The site on this target puts two kinds of chemistry side by side. A helix offers greasy and aromatic side chains that want to be buried against something equally greasy, while the neighbouring strands carry acids that call for positive charge or hydrogen bonds. A small binder has to serve both at once. The target is the polymerase beta nucleotidyltransferase domain-containing protein from Halobacillus, and the binder is a 64-residue minibinder built mainly from two helices. Both the structures and the outcomes below are computed, and none has been tested at the bench.

Target sequence: MHGNVIPYMRACLTRKLEPSFIVMFGSYQSGAERGESDIDVAFCSDQQHSTYKLFLIAQQLADLIDIEVNLVDLRNASYIFQTQIFSRGTVIYCENDFLRMGMQMKAYSMYALLNEEQTCIANSINERRA

Starting binder sequence: MSKDDAFRLIGESARRRLTKARRKYREAVANGESEPKVRAARRAIPNLKEYYATLVRQVLAMPN

Backbone model:
């Protein structure tokens, strides 16, 4: 199966994960496909899912679409990783846009706070190099 | 699915993804890709190892 895989991914992941939303990201989503590109997919769900359950779901989906799949639980991801996913990714399913927007805004706010702290440290170091 | 089947599936997946990650790292170096891209490719390898270690630990903790 090498056509548009998004409808199949959406159907499988919504059924198995009951997510509030799903975001596709990474090199496949960006169009930088290299023939062996994995599909990177993030989701947010109120249900708890073990790493092993998510691995099995990813393997089942990969068998269906003939492309390796990596699943990311957004609730377990760092704010830096969440920011990368939200800023570069494409939302392919969303049943709770308020939650999605709230998580995105919080991730961006936390990322901006971390950058301010790192900028202060970097400027202190770099002042001697100019 | 038995624990033996789960370990087999995990091992096969680990082999495929680690082989691919190591190859991507070697190619990034050989192609002279930017330092951030080379560094990201290098870090992907230990990150994958830890992911598969977590899978193994979870299967080991399952009832027989």
């Amino acid at each position: 199966m090498h056509g548009n895989v998004i409808p199949y991914m959406r159907a499988c992941l919504t059924r198995k994960l009951e997510p509030s939303f799903i975001v596709m990201f990474g090199s496949y989503q960006s169009g930088a496909e290299r023939g062996e590109s994995d599909i990177d997919v993030a989701f947010c769900s109120d249900q708890q899912h073990s790493t092993y359950k998510l691995f099995l779901i990813a393997q089942q989906l990969a068998d269906l679409i003939d492309i390796e799949v990596n699943l990311v639980d957004l609730r377990n991801a760092s704010y830096i990783f969440q920011t990368q996913i939200f800023s570069r990714g494409t939302v392919i399913y969303c049943e709770n846009d308020f939650l999605r927007m709230g998580m995105q805004m919080k991730a961006y706010s936390m990322y901006a706070l971390l950058n301010e702290e790192q900028t202060c440290i970097a400027n202190s170091i770099n002042e001697r190099r100019a | 699915m038995s624990k033996d089947d789960a370990f087999r599936l995990i091992g096969e997946s680990a082999r495929r993804r680690l082989t691919k990650a190591r190859r991507k790292y070697r190619e990034a170096v050989a192609n002279g890709e930017s330092e951030p891209k080379v560094r990201a490719a290098r870090r992907a390898i230990p990150n994958l190892k830890e992911y598969y270690a977590t899978l193994v630990r979870q299967v080991l903790a399952m009832p027989n």

In the starting model, the binder's first helix lays Leu9, Ile10 and Ser13 against target Phe55, with Ala6 and Ile10 on target Tyr52. Further along, Arg16 pairs with target Glu68, Arg17 hydrogen-bonds to target Asn70, and Lys20 pairs with target Asp38. The second helix brings Leu55 and Gln58 to target Thr51 and Tyr52. This design is the first parent, and each candidate is compared with the parent of its moment.

Candidate 1: positions 17, 37 and 55

It is through Arg17 to Gln, Lys37 to Glu and Leu55 to Ala that the binder is modified, and its affinity for the target is predicted to fall sharply. The parent stays. In the parent, Leu55 on the second helix covers target Thr51, Tyr52 and Phe55, Arg17 bonds to target Asn70, and Lys37 has no steady partner. The candidate gives no reliable pose, so its new contacts cannot be read. Alanine's smaller side chain probably covers less of the greasy patch, but the three changes are not separated.

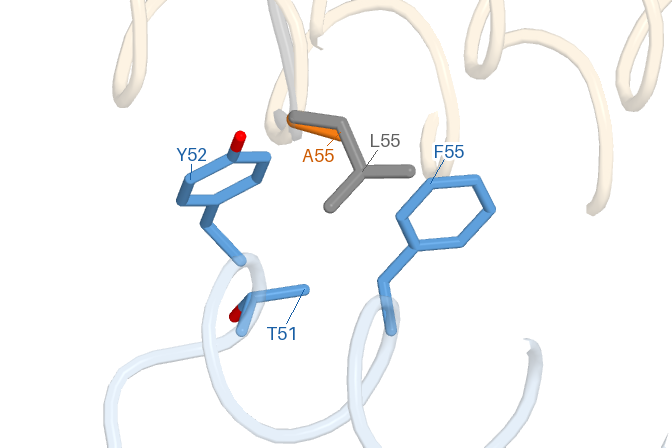
Leu55 to Ala, with the old side chain gray, the new one orange and target Thr51, Tyr52 and Phe55 blue; the variant is laid onto the earlier design's pose. Each close-up shows one of several predicted models, with close polar atoms joined by dashes; the text goes by what most predictions agree on, which may be fewer bonds.

Candidate 2: positions 6 and 16

Variant Ala6 to Pro with Arg16 to Glu is annotated, by prediction, as strongly affinity-lowering, and the parent is kept. Both residues sit on the first helix: Ala6 rests on target Tyr52, and Arg16 forms a salt bridge with target Glu68. The model again settles on no dependable pose. Glutamate at 16 would set one negative charge against another, a likely contributor, though the share owed to Pro6 is unknown.

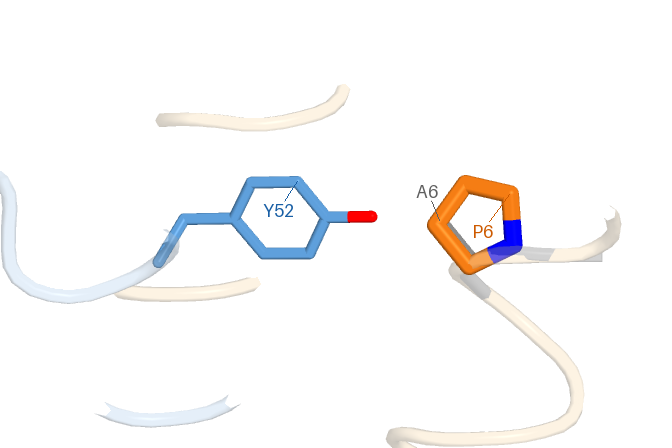
Ala6 to Pro beside target Tyr52, with the variant laid onto the earlier design's pose.

Candidate 3: positions 17 and 58

Carrying Arg17 to Trp and Gln58 to Glu, the binder is predicted to attach to the target more firmly, and it becomes the new parent. Arg17, on the first helix, had a single hydrogen bond to target Asn70; Trp17 lies against target Asp38, Glu68, Val69 and Asn70. On the second helix, Glu58 keeps the contacts of Gln58, including side-chain hydrogen bonds to the backbone of target Thr51 and Tyr52. Lys20 loses its bond to the backbone of target Glu36. The broad tryptophan ring probably helps by covering more surface, though the two changes came together.

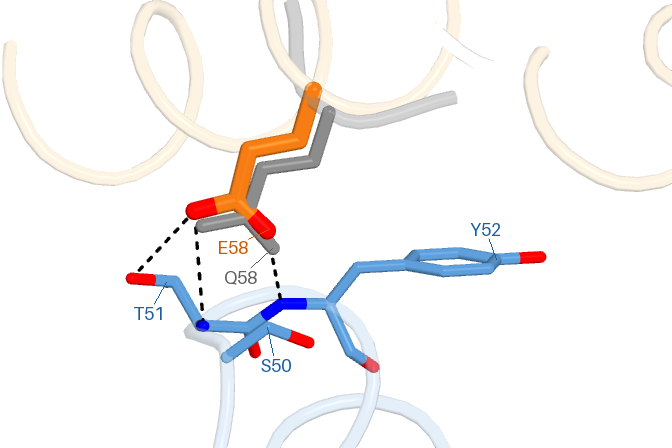
Gln58 to Glu, with target Ser50, Thr51 and Tyr52.

Candidate 4: positions 44 and 47

The likely effect of Ala44 to Val and Asn47 to Tyr is that binding gets stronger, and this candidate becomes the parent. Both positions are on the second helix and had little to do before: Ala44 had no steady contact and Asn47 only grazed target Asn126. Now Val44 meets target Phe81, while Tyr47 covers target Val72, Asn76, Ala77 and Phe81 and hydrogen-bonds to the backbone of Asp73. The binder also shifts, bringing Trp17 onto Val72 and Lys20 into a salt bridge with Asp40. Added greasy and aromatic surface is the probable reason, shared between the two changes.

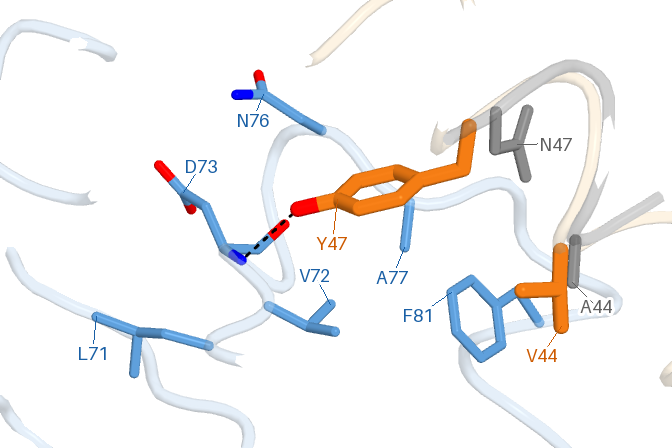
Asn47 to Tyr and Ala44 to Val, with target Leu71, Val72, Asp73, Asn76, Ala77 and Phe81; the old binder is laid onto the new pose.

Candidate 5: positions 37, 39 and 47

When Lys37 to Asp, Arg39 to Lys and Tyr47 to Phe were modeled, the complex with the target was predicted to be essentially unaffected. The parent is unchanged. All three lie on the second helix. Asp37 pairs with target Arg88, where Lys37 had placed like charges together. Lys39 keeps a bond to target Gln118 but gives up Ile80 and Asn115. Phe47 holds the whole packing patch of Tyr47 without its hydrogen bond. The gains and losses may offset one another; at 47, the retained aromatic ring is probably what matters most.

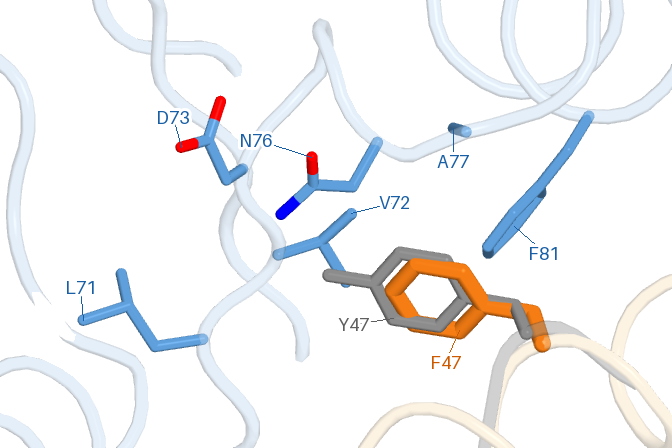
Tyr47 to Phe, with target Leu71, Val72, Asp73, Asn76, Ala77 and Phe81.

Candidate 6: positions 9 and 58

It is through Leu9 to Phe and Glu58 to Ala that the binder is modified, and its affinity for the target is expected to drop steeply. The parent remains. Leu9, on the first helix, sits against target Phe55; Glu58, on the second, touches target Ser50 and Thr51 and hydrogen-bonds to the backbone of Thr51 and Tyr52. No trustworthy pose emerges. Alanine cannot make those side-chain hydrogen bonds, which is a plausible cause, but Phe9 may also be at fault.

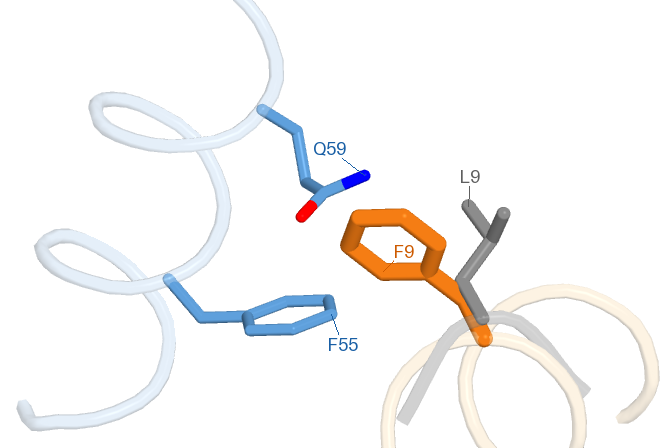
Leu9 to Phe, with target Phe55 and Gln59; the variant is laid onto the earlier design's pose.

Candidate 7: positions 17 and 43

Variant Trp17 to Asp with Arg43 to Tyr is annotated, by prediction, as severely affinity-lowering, so the parent carries on. Trp17 had covered target Asn70 and Val72, whereas Asp17 only brushes Asn70. On the second helix, Tyr43 still reaches target Ile80, as Arg43 did. Lys20 also loses its salt bridge to target Asp40. The visible damage is around position 17, where a small acid replaces a large aromatic beside an already acidic surface.

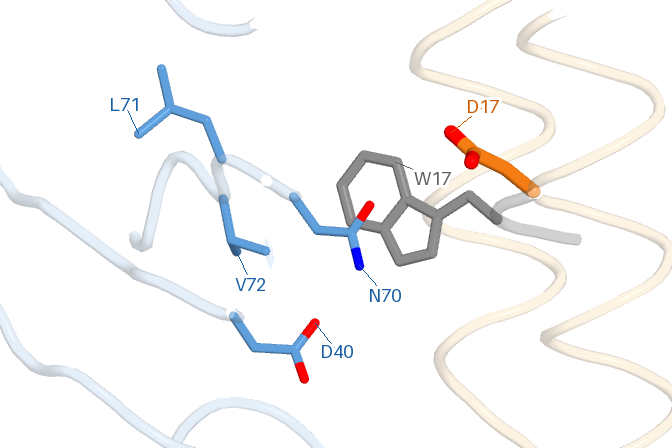
Trp17 to Asp, with target Asp40, Asn70, Leu71 and Val72.

Candidate 8: positions 36 and 58

Carrying Pro36 to Asp and Glu58 to Ala, the binder is predicted to attach to the target far less firmly. The parent holds its place. Pro36, near the start of the second helix, rests on target Tyr111, and Glu58, near that helix's end, holds the backbone of target Thr51 and Tyr52. The modelled pose is too uncertain to interpret. Loss of the hydrogen-bonding side chain at 58 is again a reasonable suspect, with Asp36 as a possible accomplice.

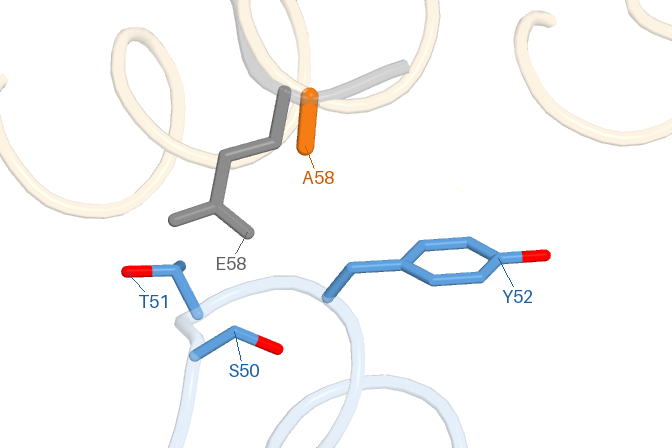
Glu58 to Ala, with target Ser50, Thr51 and Tyr52; the variant is laid onto the earlier design's pose.

Candidate 9: positions 9 and 13

The likely effect of Leu9 to Phe and Ser13 to Asp is that binding gets much weaker, and the parent is retained. Both residues are on the first helix, and both touch target Phe55. The candidate has no dependable pose. A charged aspartate is poorly suited to a greasy aromatic neighbour, which may explain part of the loss; whether the bulkier Phe9 adds to it cannot be told.

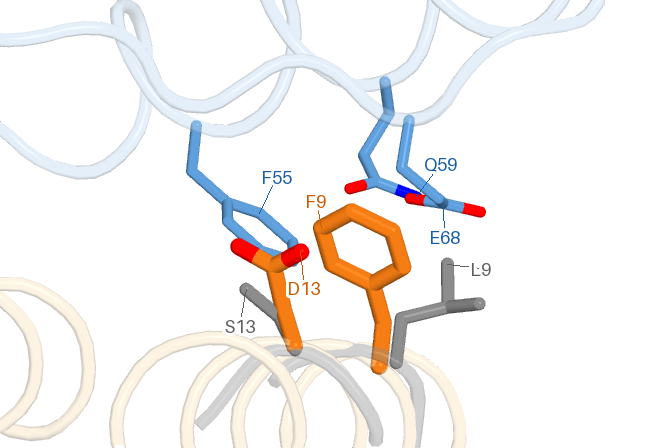
Leu9 to Phe and Ser13 to Asp, with target Phe55, Gln59 and Glu68; the variant is laid onto the earlier design's pose.

Candidate 10: positions 37, 51 and 55

When Lys37 to Tyr, Tyr51 to Arg and Leu55 to Phe were modeled, the complex with the target was predicted to be heavily destabilized. The parent stands. All three are on the second helix, and the binder now docks differently. Phe55 leaves target Thr51, Tyr52 and Phe55 for Met101, Gln104, Met105 and Tyr108; Arg51 swaps Thr51 for Tyr108; Tyr37 gains Glu116 and Cys120. Phenylalanine may be too large for leucine's old place, though any of the three could drive the move.

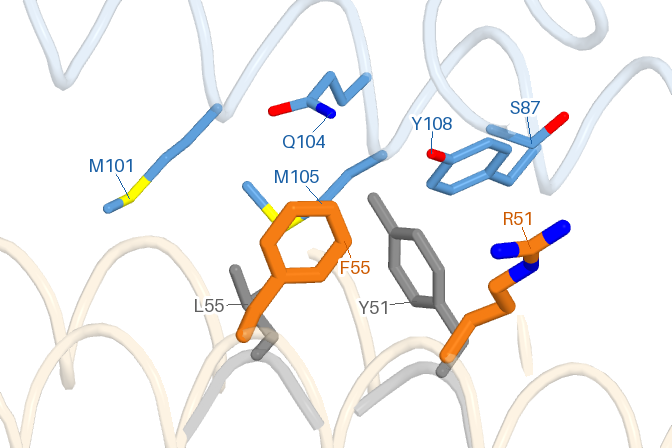
Leu55 to Phe and Tyr51 to Arg, with target Ser87, Met101, Gln104, Met105 and Tyr108; the old binder is laid onto the new pose.

Candidate 11: positions 51 and 55

It is through Tyr51 to Phe and Leu55 to Thr that the binder is modified, and its affinity for the target is predicted to fall a long way. The parent is not replaced. Tyr51 touches target Thr51, and Leu55 covers Thr51, Tyr52 and Phe55. The new pose cannot be trusted. Threonine is more polar than leucine and probably suits this greasy patch less well, but Phe51 is not cleared.

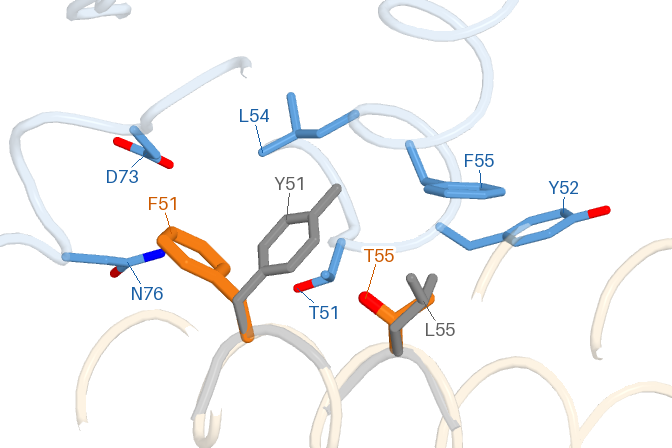
Tyr51 to Phe and Leu55 to Thr, with target Thr51, Tyr52, Leu54, Phe55, Asp73 and Asn76; the variant is laid onto the earlier design's pose.

Candidate 12: positions 17, 51 and 54

Variant Trp17 to Thr, Tyr51 to Phe and Thr54 to Ser is annotated, by prediction, as markedly affinity-lowering, and the parent continues. On the second helix, Phe51 keeps target Thr51 and adds Phe55, while Ser54 keeps Thr51 and gains a hydrogen bond to it. On the first, Thr17 barely reaches target Glu68 and Asn70, Val72 is abandoned, and Lys20 loses Asp40. The contacts therefore point to the small side chain at 17, without proving it.

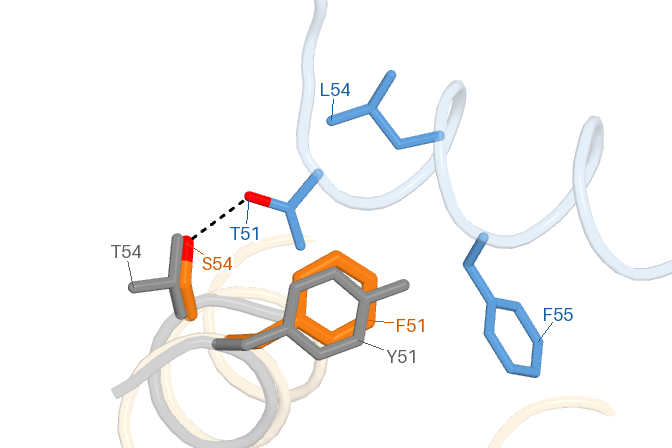
Tyr51 to Phe and Thr54 to Ser, with target Thr51, Leu54 and Phe55.

Candidate 13: positions 24 and 36

Carrying Lys24 to Arg and Pro36 to Glu, the binder is predicted to attach to the target with about equal firmness, so the parent does not change. Lys24, late in the first helix, only grazed target Ser27, and Arg24 finds no steady partner. Glu36 still rests on target Tyr111, as Pro36 did. With so little altered at the interface, a level result is unsurprising.

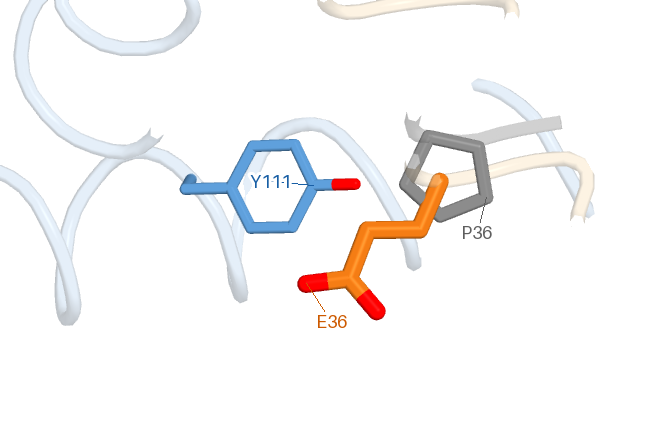
Pro36 to Glu beside target Tyr111.

Candidate 14: positions 1 and 47

The likely effect of Met1 to Ile and Tyr47 to Ile is that binding gets much weaker, and the parent survives. Ile47 gives up target Val72, Asn76, Ala77, Phe81 and the Asp73 backbone, touching only Ile125 instead. At the chain's start, Ile1 merely skims target Tyr52 and Leu56. The binder shifts, and Lys20 no longer packs against Asp38. Losing the aromatic ring at 47 is the likelier cause, though Ile1 changes too.

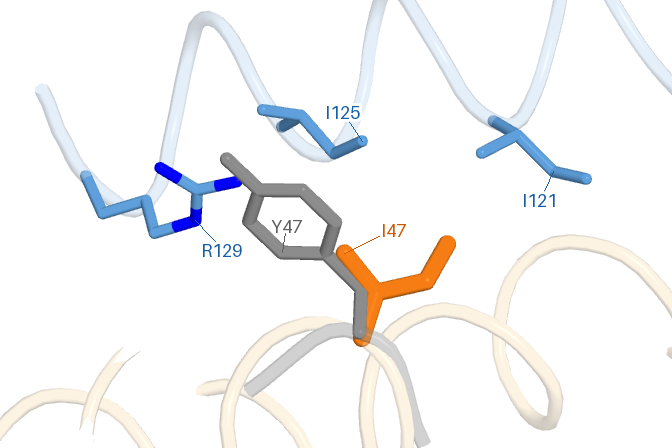
Tyr47 to Ile, with target Ile121, Ile125 and Arg129; the old binder is laid onto the new pose.

Candidate 15: positions 36 and 55

When Pro36 to Val and Leu55 to Phe were modeled, the complex with the target was predicted to be strongly destabilized. The parent persists. Pro36 had rested on target Tyr111 and Leu55 on Thr51, Tyr52 and Phe55; the candidate offers no pose firm enough to compare. The extra size of Phe55 is a plausible problem, but Val36 came with it.

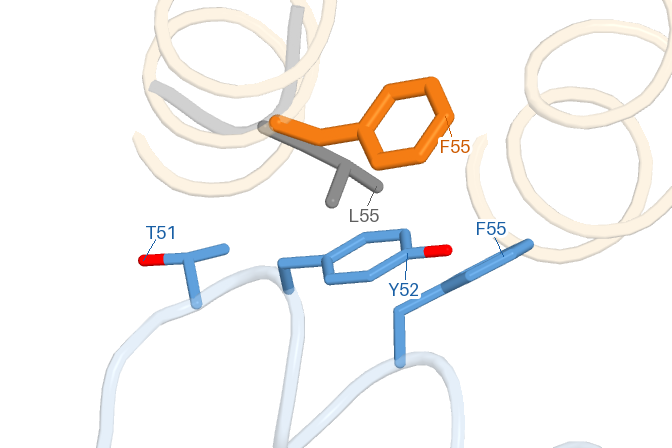
Leu55 to Phe, with target Thr51, Tyr52 and Phe55; the variant is laid onto the earlier design's pose.

Candidate 16: positions 20 and 44

It is through Lys20 to Leu and Val44 to Leu that the binder is modified, and its affinity for the target is predicted to fall greatly. The parent is kept. Lys20, on the first helix, had salt bridges to target Asp38 and Asp40; Leu20 only grazes Glu36. Leu44 still covers target Phe81. The probable reason is the lost positive charge amid those acids.

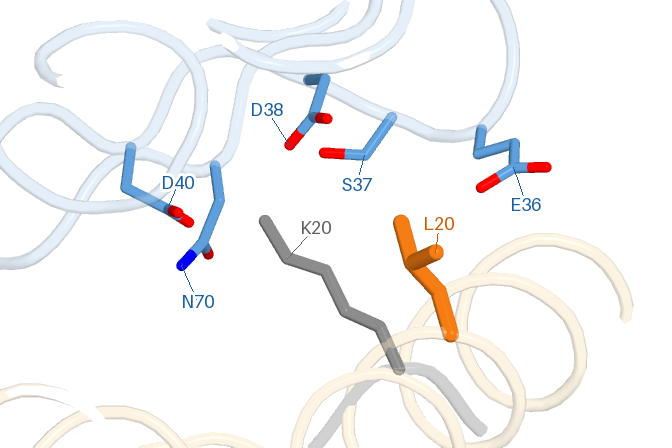
Lys20 to Leu, with target Glu36, Ser37, Asp38, Asp40 and Asn70.

Candidate 17: positions 36, 43 and 55

Variant Pro36 to Leu, Arg43 to Asp and Leu55 to Val is annotated, by prediction, as affinity-enhancing, and it takes over as the parent. Leu36 keeps target Tyr111 and adds Thr83 and Gln84. Asp43 trades Ile80 for a hydrogen bond to Ser78, while Ala40 picks up Ile80. Val55 keeps all three of leucine's contacts. The wider greasy contact at 36 may help, but the gain belongs to the set.

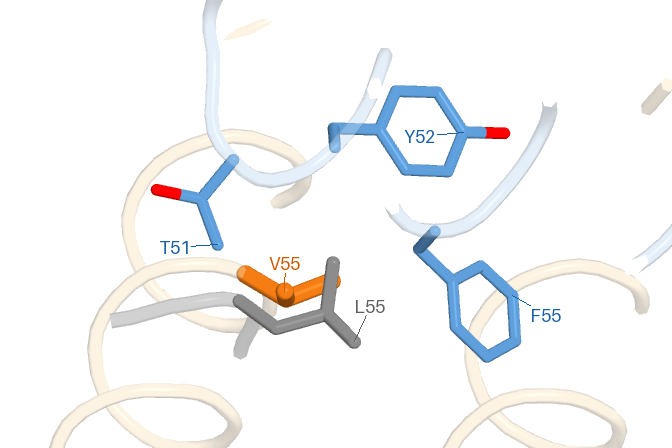
Leu55 to Val, with target Thr51, Tyr52 and Phe55.

Candidate 18: positions 39 and 58

Carrying Arg39 to Lys and Glu58 to Ile, the binder is predicted to attach to the target far less firmly, and the parent stands. Arg39 rests on target Ile80; Glu58 touches Ser50, Thr51 and Tyr52 and bonds to the backbone of the last two. The pose is unreliable. Isoleucine cannot replace those side-chain hydrogen bonds, a likely factor, especially as Lys39 appeared earlier in a candidate that held level.

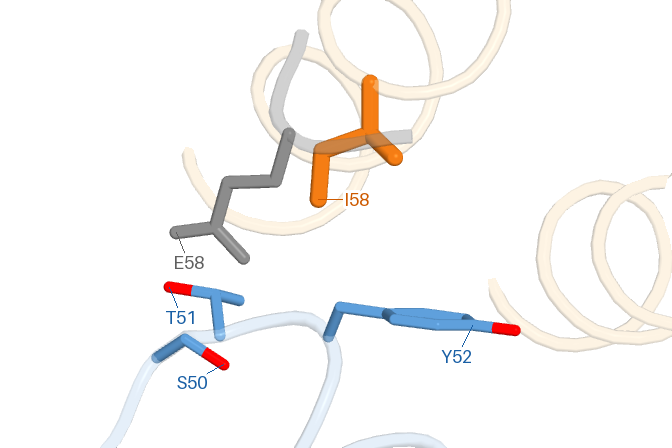
Glu58 to Ile, with target Ser50, Thr51 and Tyr52; the variant is laid onto the earlier design's pose.

The final design

The best design overall is the parent set by candidate 17, predicted to bind far better than the starting design.

Final binder sequence: MSKDDAFRLIGESARRWLTKARRKYREAVANGESELKVRAARDVIPYLKEYYATVVREVLAMPN

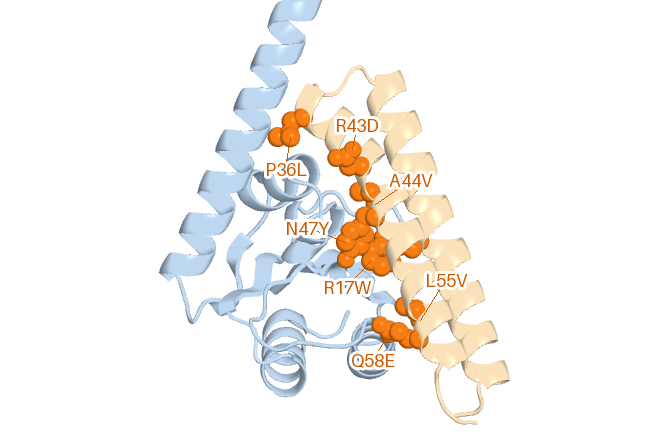
The whole final complex, target pale blue and binder pale orange, with the side chains that differ from the start as orange spheres.

What this target wants from a binder

The predictions favor a binder that matches each part of the site in kind. Against target Thr51, Tyr52 and Phe55, position 55 wants a mid-sized greasy side chain: leucine and valine both serve, while alanine, threonine and phenylalanine appear only in losing sets. Position 58 wants a side chain that can hydrogen-bond to the backbone of Thr51 and Tyr52. Glutamine and glutamate do so; alanine and isoleucine cannot, and every set containing them loses.

Along the strands, position 17 favors tryptophan, with aspartate and threonine losing both contact and predicted affinity. Lysine at 20 answers Asp38 and Asp40, and arginine at 16 answers Glu68; the single replacement tried at each, leucine and glutamate respectively, sits in a losing pair. On the second helix, position 47 wants an aromatic ring over Val72, Asn76, Ala77 and Phe81, and valine at 44 adds to the cover on Phe81. Position 36 is more forgiving: proline and glutamate score alike, and leucine reaches further.

What to avoid, then, is acid at 16 or 17, small side chains at 17, and the loss of hydrogen bonding at 58. Phenylalanine at 9 and aspartate at 13 also look unpromising, but they were never tried alone. Most changes arrived in company, so these remain leanings of the model, to be tested one at a time.